Side-chain replacements in a minibinder against peroxisomal trans-2-enoyl-CoA reductase

The target was a peroxisomal trans-2-enoyl-CoA reductase from Eumetazoa, possibly one domain of the full protein. Its site consisted largely of loops, with exposed prolines, phenylalanines and methionines bordered by polar and basic residues.

Target sequence: MAAGGLRVRSAFRKGLFTDKVAIVTGGGTGIGKAIAQELLYLGCKVMIASRSEEKVRTAAEEMSSLIPTDSPAQVKALQCNIRKEEDVKNLFSTTIGEFGKLDFLVNNAGGQFPSPAAQISLKGWNAVVDTNLNGTFLCCREAYHSWMAENGGVIVNIIADMWKGFPMMSHTGAARAAVDNLTKSLALEWAANGIRINSVAPGSSIYSDTAARNYSATENVFLREVPNIPAKRLGKPEEVCCGFAIILITLFSTGNHLF

Starting 90-residue binder: MSEAEKNFMEFKEAMKQMEEFYKKNPGFGFPFGSFDAEEVANMYANFLYFNVYPDDESEEEKEKRINEQLQLEEFQKYLKKVEEKEEERR

Predicted complex (target, then binder):
């Protein structure tokens, strides 16, 4: 079908999320930075947070310099250790104070290190669980109390491909499997509030159920590599940007982890 | 041997064991041995932050010590080897 009149929209407009407000934890590096950049392209106002003040401030400055002058998008940074309840409360109150609302929460902050399970110290185990599981819970709970209980919203919890286990990172696998279950519980409890909450297993592995089985390895590698080469493209730029937007829109539309 | 050297040796051994495990068990979806240098540095930083340094140390103090560890010659040599593997995979 090549009729121009029948194509009444582009795949994604750069203003799709104009006036939307997002928090992205771990948004200064890796996949979190890539998600923040995609939201900014779509016109979103984004608060990125990380435990490293210098890294998150630098990332926000870099991303801000890339926002076109005619775009309503904004990016700001706040130092936040999601293990600390007071930091989490401050993250949400500051974001709402700066941008006036909260539409999206992306829980991407975390941390992992390899260790044979028999050699994981209790300290290292607790720190990984506290960051990946408890920190995600604190952010979800604060999103609820600060805004979403009365206003609805969308939460995306970034997990890992741990369905067959996560050897040499068993602490991380355990914590992220628990986040997946937490996501299901909150999706049920908070449906009446208009809160949609989903989990996503991105990276070098396949995004969850339906998307994972249908996407080629090339497409998944392609999407993973874009965050690391922001000024350069591995293919057509609009295809790459649309690919991330499709994934984000699907995540924010379904109310579950990716099928 | 310094504490810094002991910490790096422990991390390096864990990376080696993980890499060997996934080579022997290729049914898992996570391709160890394909980590880029940034991912490796982040994992070592997390090892130091979560497993080694005291919980009551300030975030600023931990970040400073971690940055010093990342600049150690032995770790930089290790990262160079990771970068060489990246180039071979291209």
């Amino acid at each position: 079908m090549a009729a121009g009149g029948l194509r009444v929209r582009s795949a994604f407009r750069k203003g799709l999320f104009t006036d939307k407000v997002a928090i992205v934890t771990g948004g200064g590096t890796g996949i979190g930075k890539a998600i923040a950049q995609e939201l900014l392209y779509l016109g979103c106002k984004v608060m990125i947070a990380s435990r490293s003040e210098e890294k998150v401030r630098t990332a926000a400055e870099e991303m801000s310099s890339l926002i076109p002058t005619d775009s309503p998008a904004q990016v700001k940074a706040l130092q936040c250790n999601i293990r600390k309840e007071e930091d989490v409360k401050n993250l949400f109150s500051t974001t709402i104070g700066e941008f006036g609302k909260l539409d999206f929460l992306v829980n991407n902050a975390g941390g992992q290190f390899p260790s044979p399970a028999a050699q994981i110290s209790l300290k290292g185990w607790n720190a990984v669980v506290d960051t990946n599981l408890n920190g995600t819970f604190l952010c979800c709970r604060e999103a609820y109390h600060s805004w979403m209980a009365e206003n609805g919203g969308v939460i995306v919890n970034i997990i890992a491909d741990m369905w067959k286990g996560f050897p040499m990172m068993s602490h991380t696998g355990a914590a992220r499997a628990a986040v997946d279950n937490l996501t299901k519980s909150l999706a049920l409890e908070w449906a009446a509030n208009g809160i949609r909450i989903n989990s996503v297993a991105p990276g070098s592995s396949i995004y969850s159920d339906t998307a994972a089985r249908n996407y080629s390895a090339t497409e998944n590698v392609f999407l993973r590599e874009v965050p690391n080469i922001p000024a350069k493209r591995l293919g057509k730029p609009e295809e790459v940007c649309c690919g991330f937007a499709i994934i984000l829109i699907t995540l924010f539309s379904t109310g579950n982890h990716l099928f | 041997m310094s504490e810094a050297e002991k910490n790096f040796m422990e991390f390096k051994e864990a990376m080696k064991q993980m890499e060997e495990f996934y080579k022997k068990n290729p049914g898992f979806g996570f391709p160890f041995g394909s980590f880029d240098a940034e991912e490796v540095a982040n994992m070592y930083a997390n090892f130091l932050y979560f497993n080694v340094y005291p919980d009551d140390e300030s975030e600023e103090e931990k970040e400073k010590r971690i940055n010093e560890q990342l600049q150690l010659e032995e770790f930089q040599k290790y990262l160079k080897k990771v970068e060489e593997k990246e180039e071979e995979r291209r």

All structures and binding changes were computed, and none was checked by measurement. Each step made several replacements in the binder and was compared with the parent, the best design up to that point.

Step 1 introduced F28V/M43L/Y53L. Binder Phe28, in a loop, lay against target Lys164 and Pro167, Met43 in helix 2 touched target Pro114, and the backbone of Tyr53 hydrogen-bonded to target Lys123. The modelled interface improved, and the variant became the parent. Val28 kept Pro167, Leu53 kept the backbone bond, and Leu43 additionally reached target Gln112 and Met169. Binder Pro31 and Phe32 also gained contacts, so better nonpolar packing may have outweighed hydrogen bonds lost elsewhere.

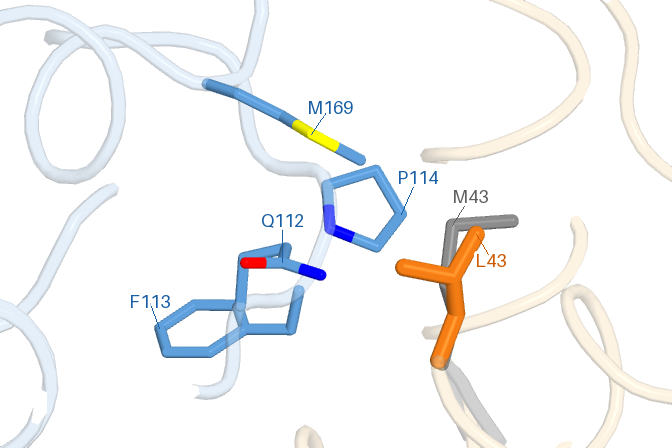
M43L beside target Gln112, Phe113, Pro114 and Met169, with the old side chain gray, the new one orange and target residues blue. The close-ups each come from a single predicted structure, whose polar contacts are dashed; the text goes by what most predictions agree on, which may be fewer bonds.

Step 2 tested P31V/L43H/E59S. The binder's loop residue Pro31 rested on target Asp161, Met162 and Phe166, and Leu43 held its new contacts. Glu59 in helix 3 hydrogen-bonded to target Asn81 and paired with Lys84. Predicted affinity decreased sharply. The pose shifted, Val31 had no stable contact, His43 lost Met169, and Ser59 only grazed the target. Lost packing and the missing salt bridge could both have contributed.

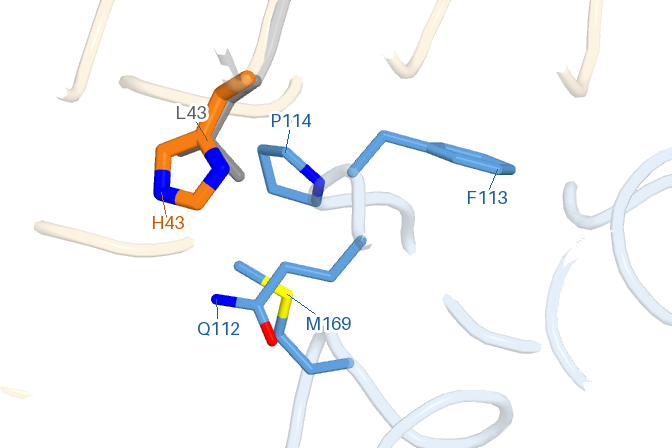
L43H with target Gln112, Phe113, Pro114 and Met169.

In step 3, F11K/A14V/Y49R altered two helix 1 residues that touched target Pro114, along with a helix 2 tyrosine that lay on target Arg51 and hydrogen-bonded to Asn81. The combination was predicted to be strongly deleterious. No reliable pose emerged, leaving the cause uncertain, although positive charge beside a nonpolar proline or an arginine was plausibly unfavorable.

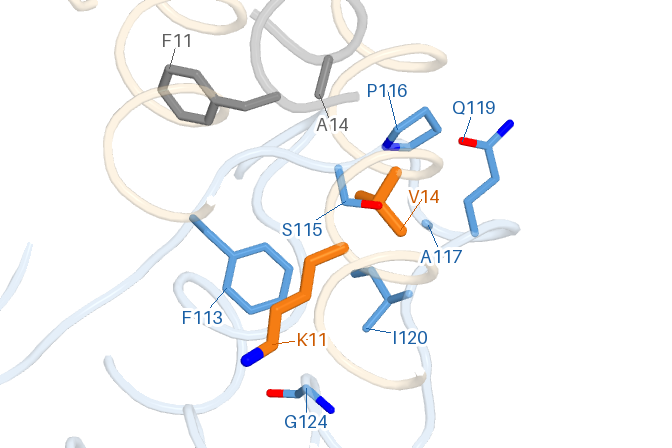
A14V and F11K overlaid on the parent's pose, near target Phe113, Ser115 and Pro116.

Step 4 comprised F21L/Y49F/E63W. Binder Phe21 in helix 1 touched target Pro167, and Tyr49 bridged target Arg51 and Asn81. Glu63 in helix 3 hydrogen-bonded to target Ser52 but sat near the like-charged Glu54. The variant was predicted to bind more weakly. Leu21 moved to target Met168, while Phe49 and Trp63 lay against Arg51 without the former hydrogen bonds. Those bonds, and lost packing by binder Pro31 and Phe32, may have mattered more than relief of the repulsion.

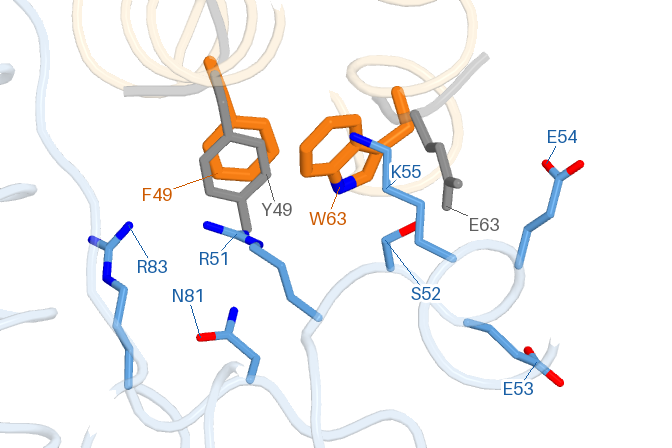
E63W and Y49F near target Arg51, Ser52, Glu54 and Asn81.

Step 5 made F30Y/E38N/E39A. Binder Phe30, in the loop, touched target Phe166. In helix 2, Glu38 brushed target Thr29 and Gly30, and Glu39 had no lasting contact. The set was predicted to be neutral, and the parent was retained. Tyr30 added packing on target Asp161 and a backbone bond with Gly165, while Asn38 and Ala39 stayed clear. Contacts lost by binder Val28, Pro31 and Phe32 perhaps offset the gains.

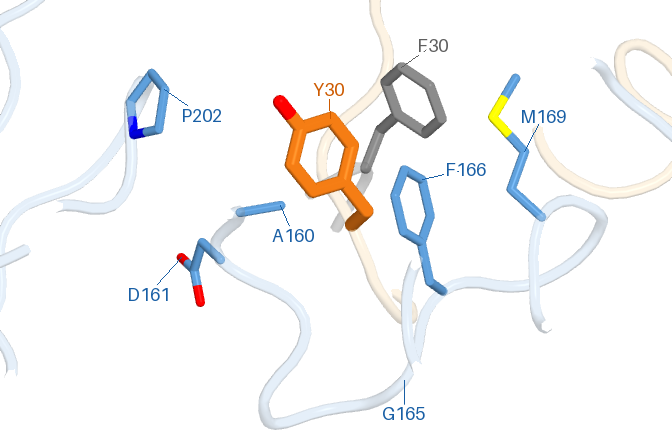
F30Y with target Asp161, Gly165 and Phe166.

Y22M/G27Q/L53D followed in step 6. Binder Tyr22 in helix 1 lay on target Pro167 and hydrogen-bonded to its backbone, Gly27 skimmed target Lys164, and Leu53 bonded through its backbone to target Lys123. These replacements were predicted to destabilize the complex greatly. Met22 and Gln27 made no stable contacts, whereas Asp53 kept the backbone bond and packed against Lys123. Losing the tyrosine anchor was a likely cause, though removing glycine may also have strained the loop.

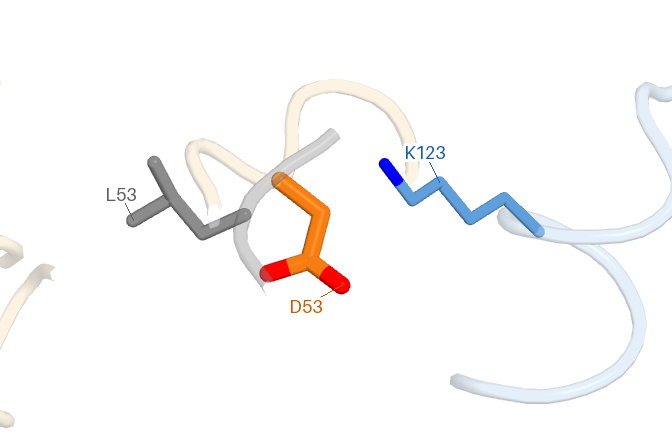
L53D beside target Lys123.

Step 7 introduced A14N/N46D/F50L. Binder Ala14 touched target Pro114. In helix 2, Asn46 hydrogen-bonded to target Arg51 and the Gln112 backbone, and Phe50 covered target Gly111, Phe113, Ala127, Val128 and Thr131. Predicted affinity increased, and all three were carried forward. Asn14 bonded to the Pro114 backbone and reached target Ser115, while Asp46 formed a salt bridge with Arg51 and kept the Gln112 bond. Leu50 gave up Val128 and Thr131, which suggested that the polar gains drove the result, although no replacement was tested alone.

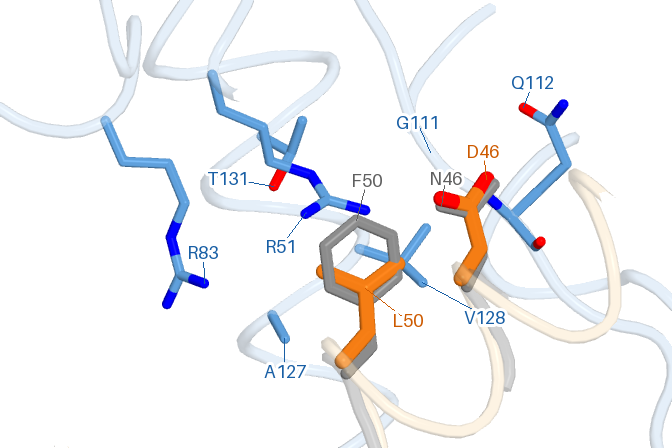
F50L and N46D among target Arg51, Gly111, Gln112, Ala127, Val128 and Thr131.

Step 8 tested M18L/L43M/N51D. Binder Met18 in helix 1 spanned target Pro114, Met168 and Met169, and Leu43 touched target Gln112 and Met169. Binder Asn51, in helix 2, lay on target Phe113 and Gly124 and hydrogen-bonded to Ser121. The variant was predicted to bind far more weakly, and it could not be placed with confidence. Branched leucine may have fitted poorly where the flexible Met18 had been, but the effects could not be separated.

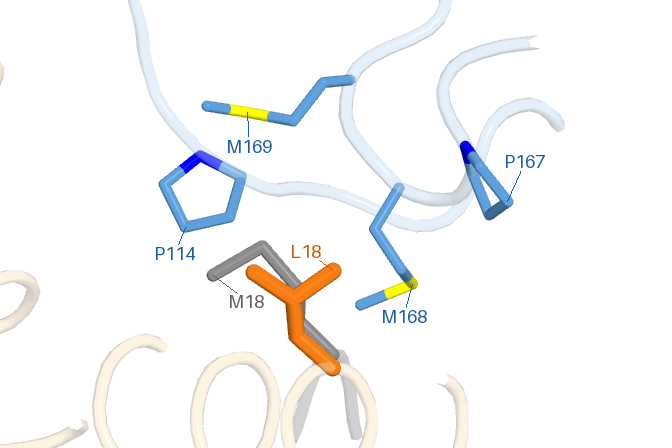
M18L with target Pro114, Pro167, Met168 and Met169.

In step 9, F21Y/F32L/N51V changed the ring on target Pro167, the asparagine bonded to target Ser121, and a loop phenylalanine nestled among target Gln112, Ala160, Phe166 and Met169. The modelled interface deteriorated markedly. Tyr21 still touched Pro167, but Leu32 reached only Phe166. Val51 lost the Ser121 bond, although its backbone bonded to target Lys123, and binder Asp55 lost its salt bridge to that lysine. An underfilled pocket and the missing polar side chain were plausible causes.

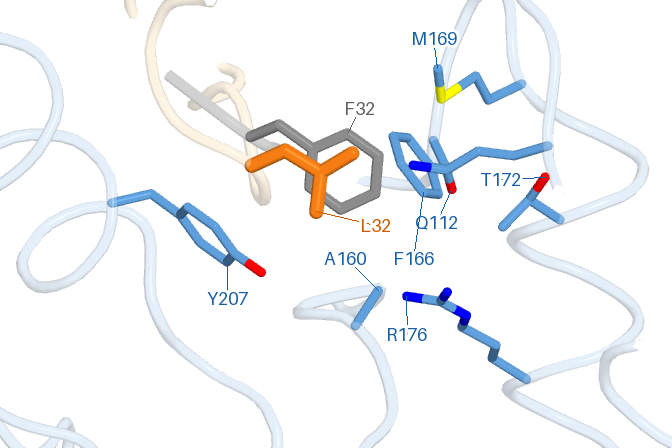
F32L among target Gln112, Ala160, Phe166 and Met169.

Step 10 combined M15W/M18Y/P31G. Both helix 1 methionines touched target Pro114, with Met18 extending to target Met168 and Met169, and binder Pro31 rested on target Asp161 and Phe166. A large decrease in affinity was predicted, with no dependable pose. The bulky rings may have crowded the interface, and glycine may have loosened the loop.

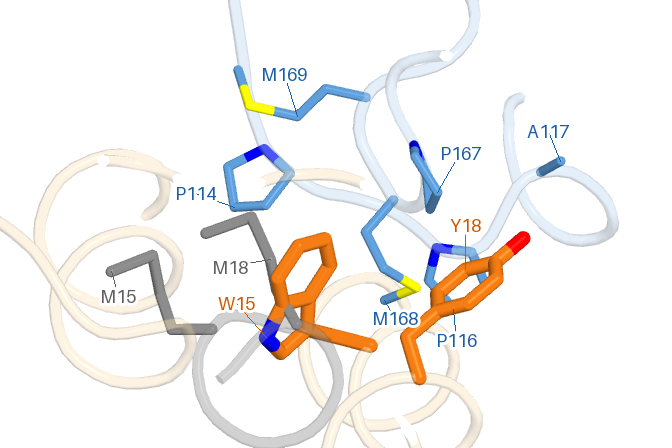
M18Y and M15W overlaid on the parent's pose, near target Pro114, Pro167, Met168 and Met169.

Step 11 made P31I/L43A/D55K. Binder Pro31 and Leu43 packed as before, on target Asp161 and Phe166 and on Gln112 and Met169 respectively, and loop residue Asp55 paired with target Lys123. The changes were predicted to destabilize the complex severely. Ile31 had no persistent contact, Ala43 scarcely reached the target, and binder Phe32 lost part of its packing. Lys55 paired with target Asp130 but approached the like-charged Arg83. As in step 2, replacing both Pro31 and Leu43 appeared to unseat the loop.

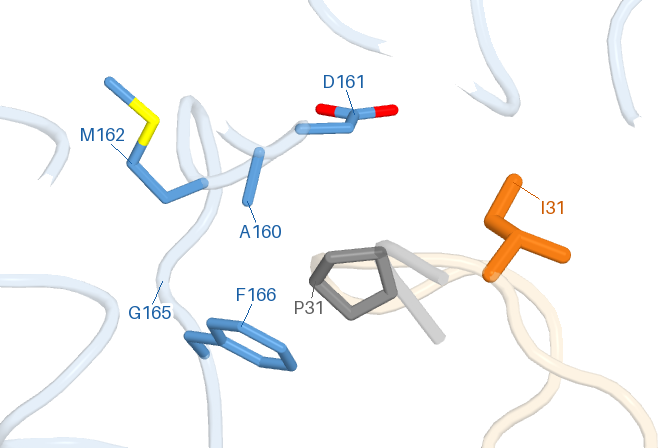
P31I near target Asp161, Met162 and Phe166.

Step 12 introduced E39L/N51D/L72M. Binder Glu39 and Leu72 had no stable target contacts, while Asn51 touched target Phe113 and Gly124 and bonded to Ser121. The variant was predicted to bind more tightly and became the parent. Asp51 kept those contacts and added a hydrogen bond to the Gly124 backbone, while Leu39 and Met72 remained off the target. Elsewhere, binder Pro31 bonded to the backbone of target Asp161, Phe32 reached target Arg176, and Glu38 bonded to the backbone of target Gly30. A carboxylate seemed well suited here, so the loss in step 8 more likely arose from M18L or L43M.

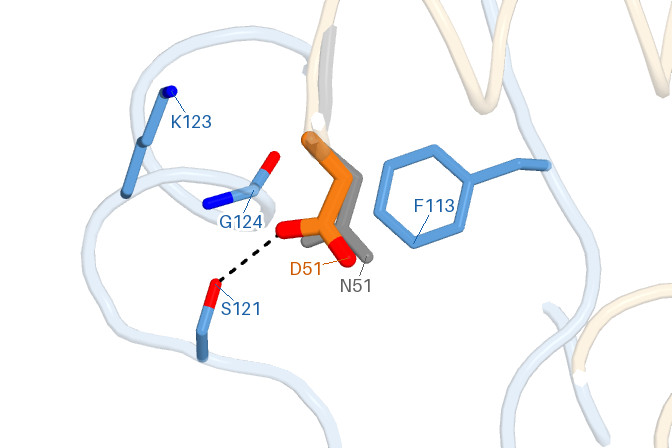
N51D with target Phe113, Ser121, Lys123 and Gly124.

Step 13 tested F32W/D46H/D51W. Binder Phe32 filled its pocket beside target Phe166 and Met169, Asp46 bonded to target Arg51 and Gln112, and Asp51 bonded to target Ser121 and Gly124. The modelled interface deteriorated substantially. Trp32 kept most of the packing, exchanging target Arg176 for Thr172. His46 and Trp51 still touched the target but lost the aspartates' polar bonds, probably the main cost. New polar contacts from binder helix 3 did not compensate.

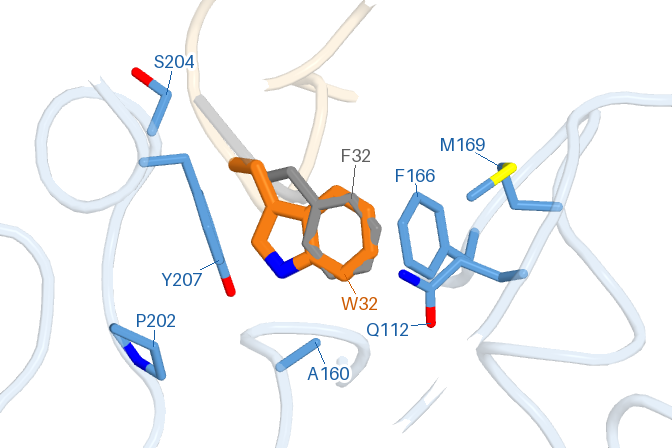
F32W among target Gln112, Ala160, Phe166 and Met169.

Step 14 comprised N14F/F21I/D46H. Binder Asn14 bonded to the backbone of target Pro114, Phe21 lay on target Pro167, and Asp46 paired with target Arg51. The set was predicted to be highly deleterious and yielded no trustworthy pose. Phenylalanine could not supply the hydrogen bond, and histidine again removed the negative charge, either of which may have contributed.

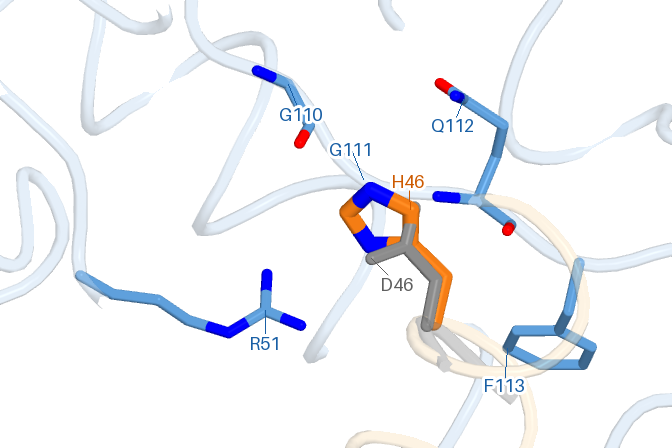
D46H overlaid on the parent's pose, near target Arg51, Gly111 and Gln112.

The best design came from step 12 and carried A14N/F28V/E39L/M43L/N46D/F50L/N51D/Y53L/L72M. It was predicted to bind far more tightly than the starting binder, with a confidently modelled interface.

Final sequence: MSEAEKNFMEFKENMKQMEEFYKKNPGVGFPFGSFDAELVANLYADFLYLDVLPDDESEEEKEKRINEQLQMEEFQKYLKKVEEKEEERR

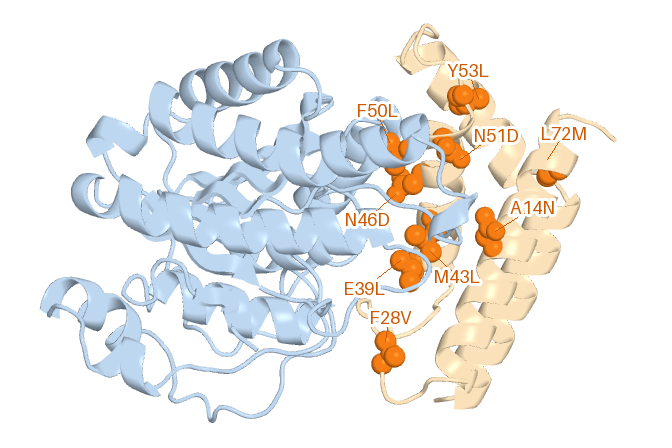
The final complex, with the target pale blue, the binder pale orange and side chains that differ from the start as orange spheres.

Because replacements were always grouped, preferences at single positions remained inferences. The predictions favored nonpolar cover for target Pro114, Phe166, Pro167 and Met169, supplied by binder Phe11, Met18, Phe21, Pro31, Phe32 and Leu43, with leucine sufficient at position 50 against target Phe113. Around this core they favored compact polar side chains: binder Asn14 for the target Pro114 backbone, Asp46 for target Arg51, and Asp51 for target Ser121 and Gly124. Binder Tyr22 and Tyr49 combined packing with hydrogen bonds, and Glu59 complemented target Lys84. The predictions disfavored variants that replaced Pro31, Met18 or Phe21, resized Phe32, put histidine or alanine at position 43, exchanged the polar anchors for rings, or brought positive charge near the target's arginines.